Designing a minibinder against arylamine N-acetyltransferase

The starting design is a 63-residue minibinder with three helices, modelled against arylamine N-acetyltransferase.

Target: MRMTPAEIKAYLKRIGIADVQPPTLDYLTQLHRAHVSTISWQTIDIVAGRPTPIDLHECVRLMLSNRSGYCFHLNGAFGVLLHSLGYRVFWHRAGVQPPGQEPRINSFHLGLTVSLTNEQQQAQRYIIDVGLGDMPYEPLPLQIGTYEQGPLRYQVVNSDVAEGGWRLVHDPNASFVGVDYDPDELENLEEFKPKHEFYSRSPESPWMKLFLVRHRHATGSNELRGCIWTRRDNKAIEKTELRTKTQWLEVLGDVFQEHLVSYSQLEREELWKRVWTYHEEWKKANLK

Starting design: MADKKLLKLMKSFLKKFKDDDLKDKFQDQSLALFMYAGGMDDEEDKKEFIKELKKLKEKYIDN

The two are predicted to dock like this:
Amino acid sequence: MRMTPAEIKAYLKRIGIADVQPPTLDYLTQLHRAHVSTISWQTIDIVAGRPTPIDLHECVRLMLSNRSGYCFHLNGAFGVLLHSLGYRVFWHRAGVQPPGQEPRINSFHLGLTVSLTNEQQQAQRYIIDVGLGDMPYEPLPLQIGTYEQGPLRYQVVNSDVAEGGWRLVHDPNASFVGVDYDPDELENLEEFKPKHEFYSRSPESPWMKLFLVRHRHATGSNELRGCIWTRRDNKAIEKTELRTKTQWLEVLGDVFQEHLVSYSQLEREELWKRVWTYHEEWKKANLK
Amino acid sequence: MADKKLLKLMKSFLKKFKDDDLKDKFQDQSLALFMYAGGMDDEEDKKEFIKELKKLKEKYIDN
């Protein structure tokens, strides 16, 4: 799939990039930083009962219409943008390891890499991830080592669960321990559809009630977990409970650039009530 | 950074699985809970998280 010149310019405009440039590492770095800074990872449409497809055309359509999604939408669409800009782009099966769980390649994450010629005239692959939720701010070399991006530290190591694969070891303060990547290169997102169908539509999916929005910036991150806004900036962590619809909508828009463009005023009210009700249920259970 | 008590509980649940498919489903479904509850500093949130995790464990272990 390839975007038209008009679509490319619209996508770049959304992330605040003025011009199409040659497919260099410097431009890739600008694109990655701009993307994570302006487009949040989120479960809003799933919680609202309005899930979106993960076909690549649909992923791009979401980005072009001031909407967003989670890992499949974000890394799917960004991969198409990078390919349209002339980058050599590859998608990978991946698996996120939370604390206390085993490392696995389980197709709950979509990995993305780009291959470039470095300053020494050598082919070098880069890990790209604008859809991890708790993601790197800029590209990471696909090379064993330790990398610092603002206050966060990442490690790239060989995967123990995928032969020839790699593992991104997260900063100790991250929400995940690590991500393992399969080296196989995928041409489309078809194999992820069963997992996406479960997460986005099954009454048994945990995402049906778990409102989560995540935003990465140069010196930290923002998270909106239901009604709790957590700000991480360098070493500082601050939490704020958002107790009114007005406060909640303002933070969504101003901090996360989630303006709910496809939601009417009534639909926004219903979404707020649903999120607030679940928040109050947690509090009520603890007061008993 | 995850609570040590929570990590011990999770590891004990994983050891109880005899069916690898059910273990995988439990881990897949609990991933969202961990993403949602990341950075649990509030004891009330930890209690609710553990309750939700136990419900999920009962579904796939205790049936």
């Amino acid at each position: 799939m390839r975007m038209t010149p008009a679509e490319i310019k619209a996508y770049l405009k959304r992330i605040g990039i003025a011009d199409v440039q040659p497919p260099t590492l410097d431009y890739l770095t600008q694109l990655h930083r701009a993307h994570v800074s302006t487009i949040s990872w989120q479960t809003i449409d799933i919680v609202a009962g309005r899930p979106t497809p993960i076909d690549l055309h649909e992923c791009v359509r979401l980005m072009l219409s001031n909407r967003s999604g989670y890992c499949f939408h974000l890394n799917g669409a960004f991969g198409v943008l990078l390919h349209s800009l002339g980058y050599r782009v590859f998608w990978h099966r991946a698996g996120v390891q939370p604390p206390g769980q085993e490392p696995r390649i389980n197709s709950f994450h979509l990995g993305l890499t780009v291959s470039l010629t470095n300053e020494q005239q050598q082919a070098q692959r880069y890990i790209i991830d604008v859809g991890l939720g708790d993601m790197p701010y800029e590209p990471l070399p696909l090379q064993i080592g330790t990398y610092e991006q603002g206050p966060l530290r990442y490690q790239v190591v060989n995967s123990d669960v995928a032969e020839g694969g790699w593992r991104l070891v997260h900063d100790p303060n991250a929400s995940f321990v690590g991500v393992d990547y399969d080296p196989d290169e995928l041409e489309n997102l078809e194999e992820f559809k069963p997992k996406h169908e479960f997460y986005s539509r099954s009454p048994e999916s945990p995402w049906m009630k778990l409102f989560l929005v995540r935003h990465r910036h140069a010196t930290g991150s923002n998270e909106l977990r239901g009604c709790i806004w957590t700000r991480r900036d360098n070493k500082a962590i601050e939490k704020t409970e958002l107790r009114t619809k007005t406060q909640w909508l303002e933070v969504l828009g101003d901090v996360f650039q989630e303006h709910l463009v496809s939601y009417s005023q009534l639909e926004r009210e219903e979404l707020w009530k649903r999120v607030w009700t679940y928040h109050e249920e947690w509090k009520k259970a603890n007061l008993k | 950074m995850a609570d040590k008590k929570l990590l011990k509980l999770m590891k004990s649940f994983l050891k109880k699985f005899k069916d690898d498919d059910l273990k995988d489903k439990f881990q897949d479904q609990s991933l969202a809970l961990f993403m949602y509850a990341g950075g649990m500093d509030d004891e009330e949130d930890k209690k609710e998280f553990i309750k939700e995790l136990k419900k999920l464990k009962e579904k796939y272990i205790d049936n």

The binder's second helix supplies most contacts. Its Asp24 and Asp28 meet the target's Arg104, while its Leu31, Ala32, Met35 and Tyr36 lie along a largely nonpolar surface. The first helix rests against the target loop around Pro99, and the third reaches the target's Trp282. All structures and binding outcomes here are computed predictions, with no measurements behind them. Each design is built on, and compared with, the best so far, called the reference.

1. In S30N/M35L, binder Ser30 gives up a hydrogen bond to target Gln101, and Met35 its fit against target Trp41 and Trp207. Introducing the pair is predicted to lower binding sharply. No reliable pose emerges. Branched leucine may fit the tryptophans less well than flexible methionine, but either replacement could be responsible.

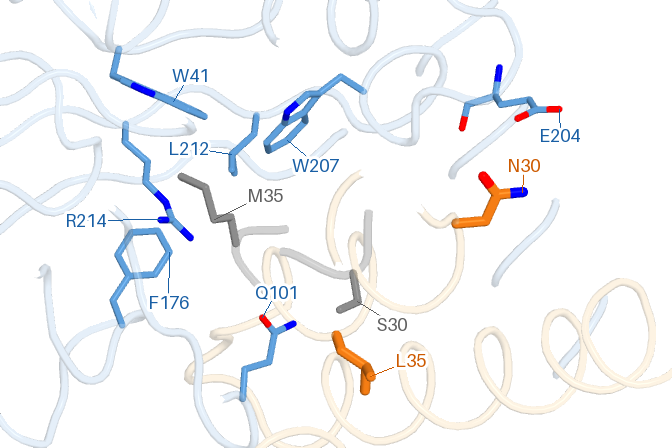
M35L and S30N are overlaid on the reference pose near target Trp41, Gln101 and Trp207, with old side chains gray, new ones orange and target residues blue. The close-ups each come from a single predicted structure, whose polar contacts are dashed; some don't hold up in repeat predictions, and the text doesn't count them.

2. D28A replaces a second-helix aspartate that forms salt bridges with target Arg104 and Lys195 and a hydrogen bond to Asn106. With alanine in place, the target is predicted to be engaged far worse. The binder cannot be placed with confidence, probably because a methyl group offers this polar cluster no hydrogen-bonding partner.

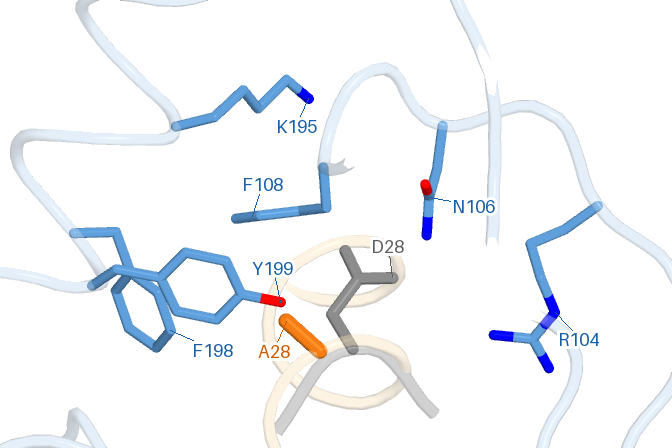
D28A is shown with target Arg104, Asn106 and Lys195.

3. D28P/D45A changes the same aspartate and a third-helix one paired with target Arg225. Under this variant, the modelled interaction is strongly disfavoured. The pose is again uncertain. Proline lacks a polar side chain and tends to disrupt helices, though D45A may contribute too.

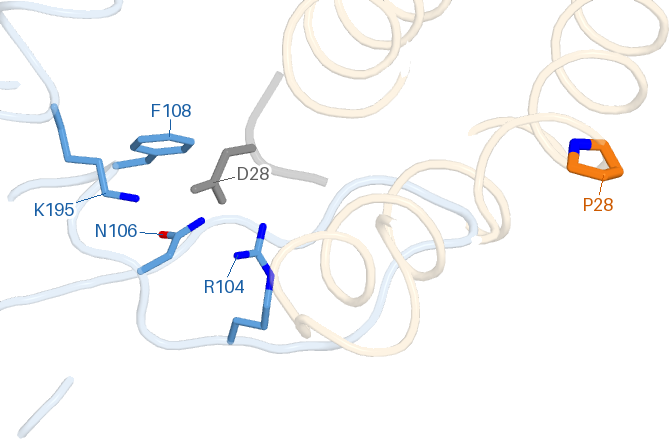
D28P is overlaid on the reference pose beside target Arg104, Asn106 and Lys195.

4. Next comes A32K/Y36F. Binder Ala32 sits against target Pro206 and Trp207, and Tyr36 against Leu210, Phe211, Arg225 and Trp282. The result is predicted to be a far looser binder, with no dependable pose. A long, charged lysine plausibly crowds alanine's nonpolar niche, although the two effects are not separated.

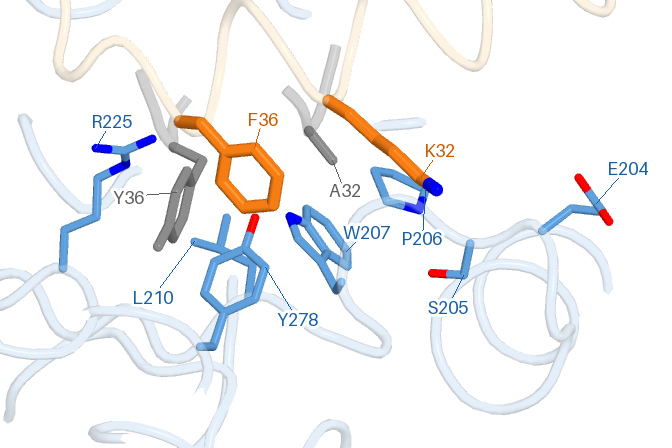
A32K and Y36F are shown with target Pro206, Trp207, Leu210 and Arg225.

5. L7M/Q27R alters binder Leu7, on target Pro99, and Gln27, which lies against Gln101 and Arg104 and bonds to the Glu102 backbone. Introducing both leaves predicted binding about the same, so neither is kept. Met7 touches target Gly100. Arg27 adds a hydrogen bond to Gln101 but brings positive charge near Arg104, and these effects may cancel.

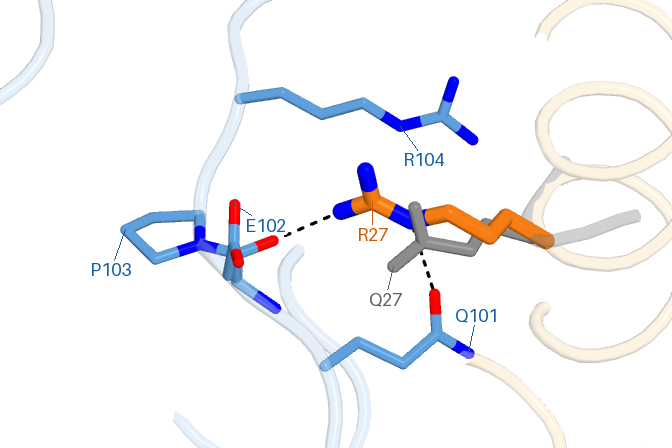
Q27R is shown with target Gln101, Glu102 and Arg104.

6. Q29Y replaces a second-helix glutamine resting on target Phe198. With tyrosine in place, the target is predicted to be engaged better, and this design becomes the reference. Tyr29 lies against target Tyr199 and Pro206 and hydrogen-bonds to the Glu204 backbone. A broad ring with a polar tip seems well suited to this patch.

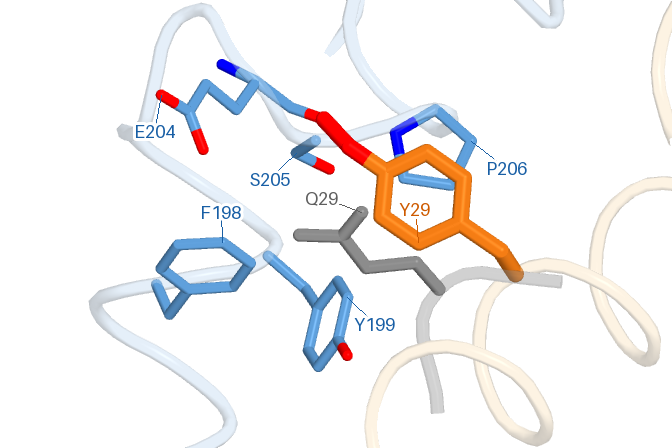
Q29Y is shown with target Phe198, Tyr199, Glu204 and Pro206.

7. M35E/D45L changes the methionine against target Trp41 and Trp207 and the aspartate paired with Arg225. Under this variant, the computed interaction is heavily disfavoured. Glu35 finds target Ser175 and Arg214, and Leu45 finds Trp282. These gains probably cannot repay the lost tryptophan packing, the lost Arg225 salt bridge and the cost of putting a charge in a nonpolar pocket.

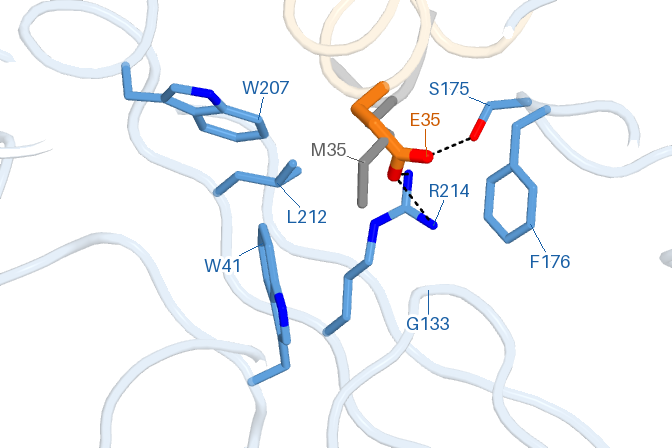
M35E is shown with target Trp41, Ser175, Trp207 and Arg214.

8. A2R/D28S replaces binder Ala2, which only grazes target Pro99, and Asp28, in the polar cluster around Arg104. The result is predicted to be a tighter binder and becomes the reference. Ser28 keeps a hydrogen bond to Arg104, which may be why it is tolerated where alanine is not, while Arg2 just brushes target Asn286. The pose shifts, bringing binder Lys5 onto target Tyr278, Glu281 and Trp282. That new patch may explain the gain, which cannot be assigned to either replacement.

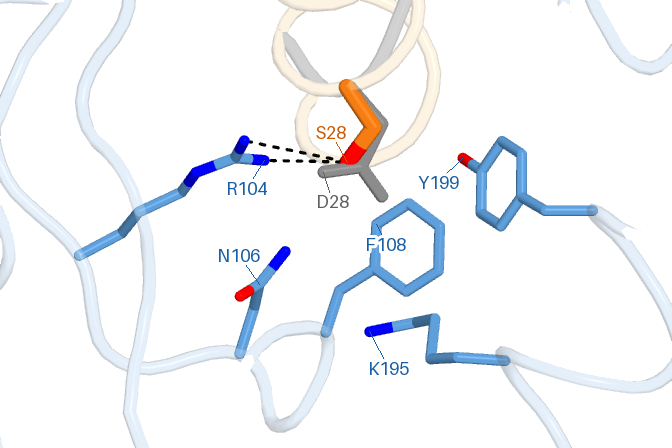
D28S is shown with target Arg104, Phe108 and Tyr199.

9. R2D/K25Q changes binder Arg2, marginally touching target Asn286, and Lys25, lying on Phe198. Introducing them is expected to lower binding greatly. No trustworthy pose remains. Both replacements remove positive charge, but the earlier contacts do not explain so large a loss.

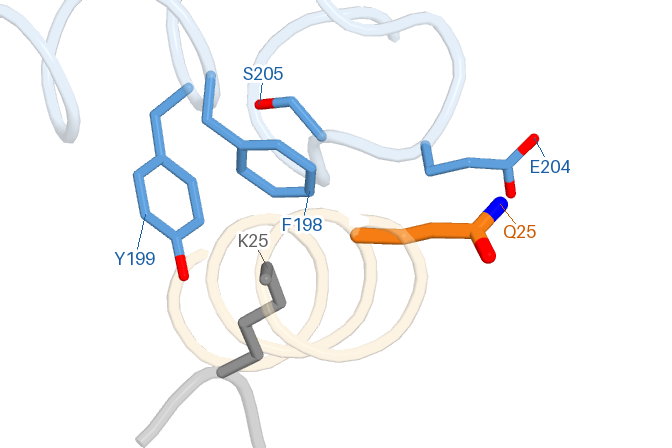
K25Q is overlaid on the reference pose near target Phe198 and Glu204.

10. R2I/L31M changes Arg2 again, along with binder Leu31, which nestles against target Val96, Pro98 and Phe176. With both in place, modelled engagement is far worse. Ile2 finds no stable partner, and Met31 trades Phe176 for Phe108. The binder shifts and Lys5 leaves the target's Trp282 helix, a likely source of the loss.

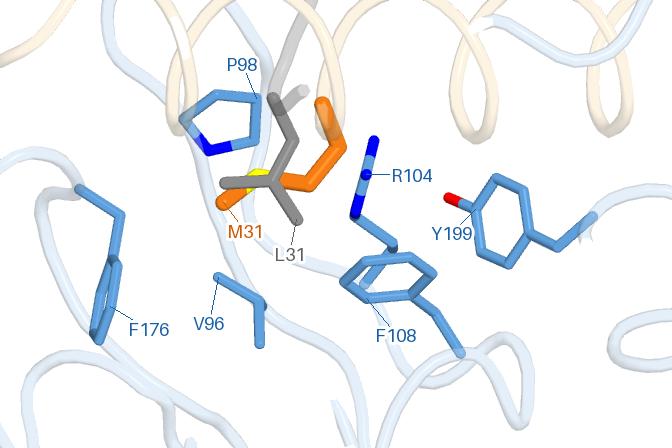
L31M is shown with target Val96, Pro98, Phe108 and Phe176.

11. R2A/I50Y removes the arginine near target Asn286 and enlarges a third-helix isoleucine on Pro99. Under this variant, the predicted interaction is disfavoured. Both new residues keep the old partners, but binder Lys46 loses Pro99, and Tyr36 loses a backbone hydrogen bond to target Arg225. The contacts point to no clear cause.

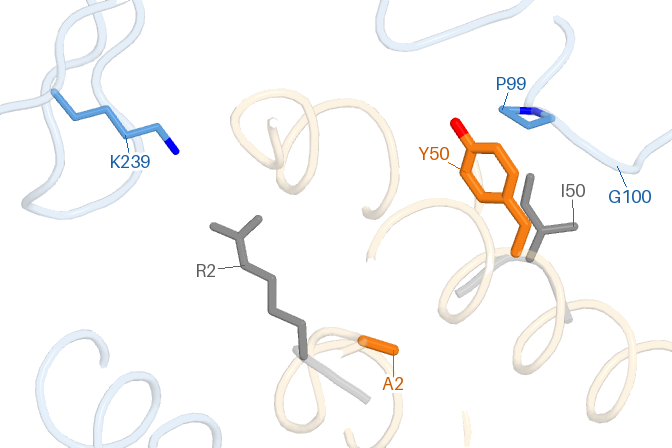
I50Y and R2A are shown with target Pro99, Gly100 and Lys239.

12. L9M/K25E replaces binder Leu9, against target Lys209, and Lys25, against Phe198. The resulting binder is computed to be looser. Met9 holds no lasting contact, while Glu25 stays on Phe198. The pose moves and Lys5 again leaves the Trp282 helix, which may account for the decline.

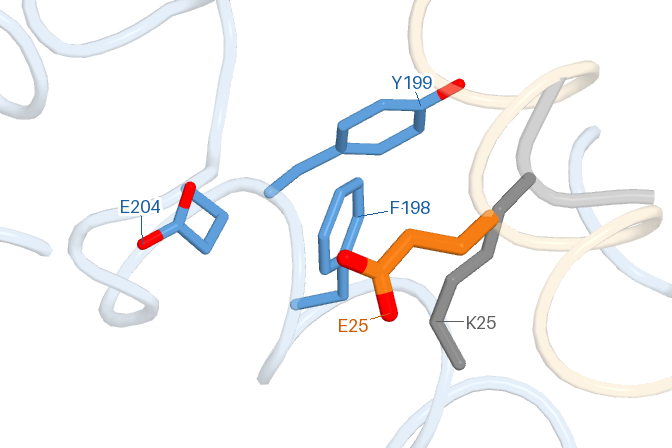
K25E is shown with target Phe198, Tyr199 and Glu204.

13. K5F/S28D replaces the lysine that lies on target Tyr278, Trp282 and Ala285 and pairs with Glu281, and the serine bonded to Arg104. Introducing them is predicted to raise binding, giving a new reference. Phe5 covers the same patch without the salt bridge, and Asp28 regains its links to target Arg104, Lys195 and Asn106. A ring plausibly suits the aromatic patch, and an acid the basic one, but their shares are unknown.

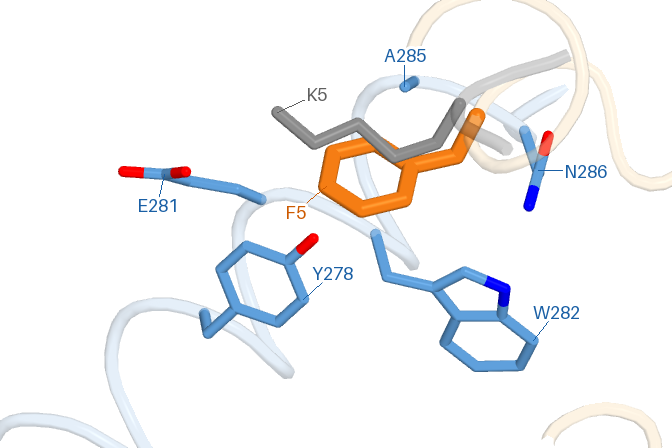
K5F is shown with target Tyr278, Glu281, Trp282 and Ala285.

14. Y29K/L31F changes binder Tyr29, now on target Pro206, and Leu31, against Val96, Pro98 and Phe176. With both in place, predicted engagement is much worse. Lys29 pairs with target Glu204, and Phe31 touches Pro98 and Phe108. The pose shifts and the binder's N-terminal end loses hydrogen bonds to Trp282 and Asn286. Lost ring packing at 29 or extra bulk at 31 could be responsible.

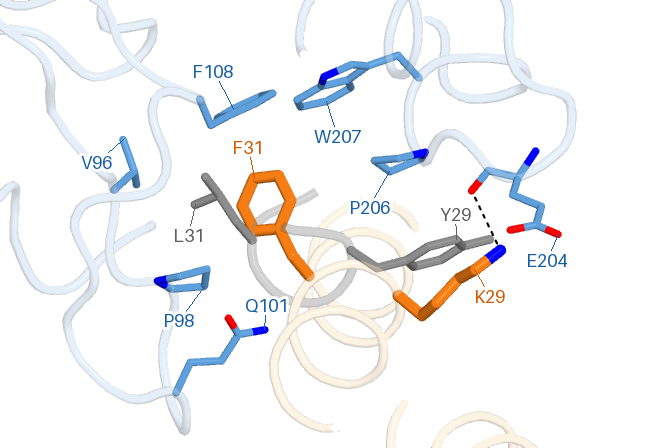
L31F and Y29K are shown with target Val96, Pro98, Glu204 and Pro206.

15. Y36F/K57R alters binder Tyr36, against target Leu210, Phe211 and Arg225, and Lys57, which skims Gln101. Under this variant, the modelled interaction is essentially unaffected, and the reference stays. Phe36 keeps all three partners, while Arg57 bonds to Gln101 and Glu102. The tyrosine hydroxyl appears dispensable, making A32K the likelier cause of the loss in design 4.

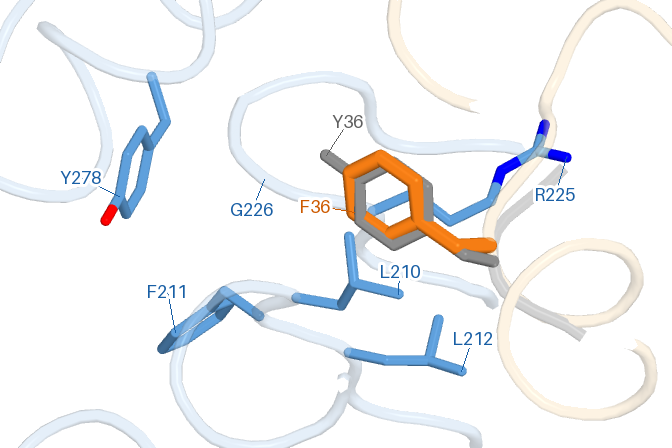
Y36F is shown with target Leu210, Phe211 and Arg225.

16. Y29M/S30F replaces binder Tyr29, on target Pro206, and Ser30, on Pro98. The result is predicted to be a much looser binder. Met29 retains Pro206, but Phe30 finds no consistent contact. The binder moves, and its Phe17 loses target Phe198. Position 30 may lack room for a ring, though losing tyrosine could also matter.

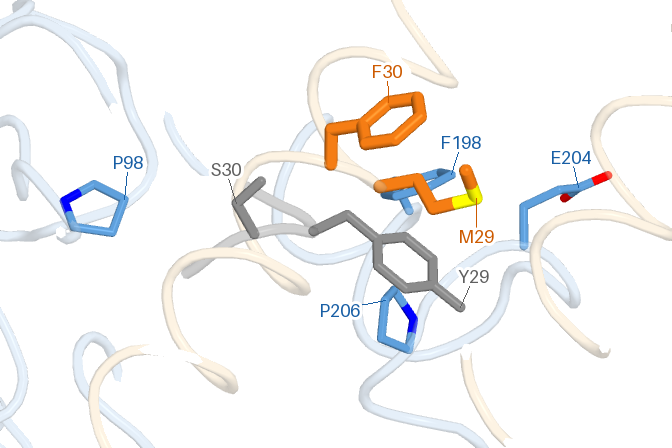
Y29M and S30F are shown with target Pro98, Phe198 and Pro206.

17. D3E/D41H changes two binder loop residues: Asp3, hydrogen-bonded to target Trp282 and Asn286, and Asp41, paired with Arg232 and Lys239. Introducing them leaves expected binding about level, so neither is kept. Glu3 retains Trp282 and gains a salt bridge to Arg225, while His41 trades its salt bridges for hydrogen bonding and packing with Arg232. Gains and losses may balance.

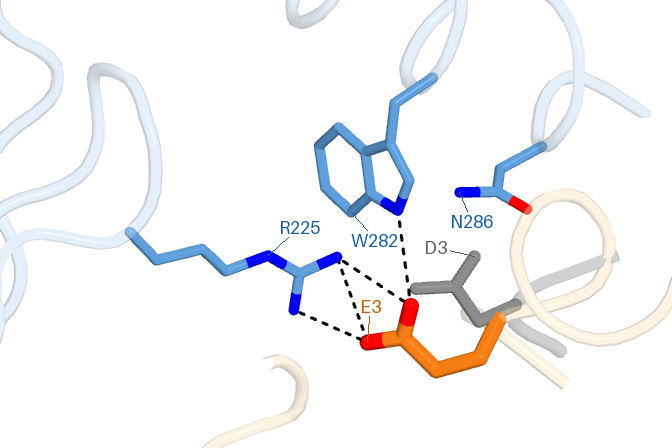
D3E is shown with target Arg225, Trp282 and Asn286.

The best overall is design 13, which carries A2R/K5F/Q29Y, with Asp28 restored. Its interface is modelled with confidence, and it is predicted to bind far better than the start.

Final design: MRDKFLLKLMKSFLKKFKDDDLKDKFQDYSLALFMYAGGMDDEEDKKEFIKELKKLKEKYIDN

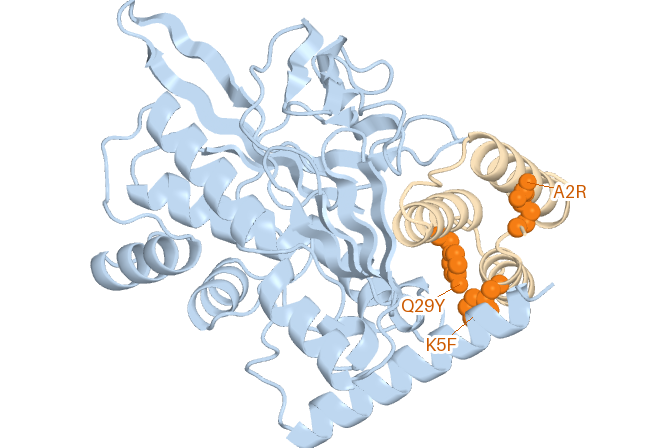
The final complex shows the target in pale blue, the binder in pale orange and side chains that differ from the start as orange spheres.

The predictions favour a binder anchored by its second helix. Position 28 needs a hydrogen-bonding side chain for target Arg104: serine can serve, and aspartate also reaches Lys195. Tyrosine at 29, beside target Pro206, is the only gain traced to a single replacement. Position 36 accepts tyrosine or phenylalanine. Evidence from paired replacements favours small residues at 30 and 32, leucine at 31 against target Val96 and Pro98, and methionine at 35 against Trp41 and Trp207.

A second foothold also appears to help, with Phe5 on the target's Tyr278 and Trp282 and the neighbouring binder residues hydrogen-bonded to Asn286. Arg2 and Lys25 seem worth keeping, though neither is tested alone. The predictions argue against alanine or proline at 28 and, less directly, against charge at 32 or 35, extra bulk at 30 or 31, and trading central packing for a new salt bridge.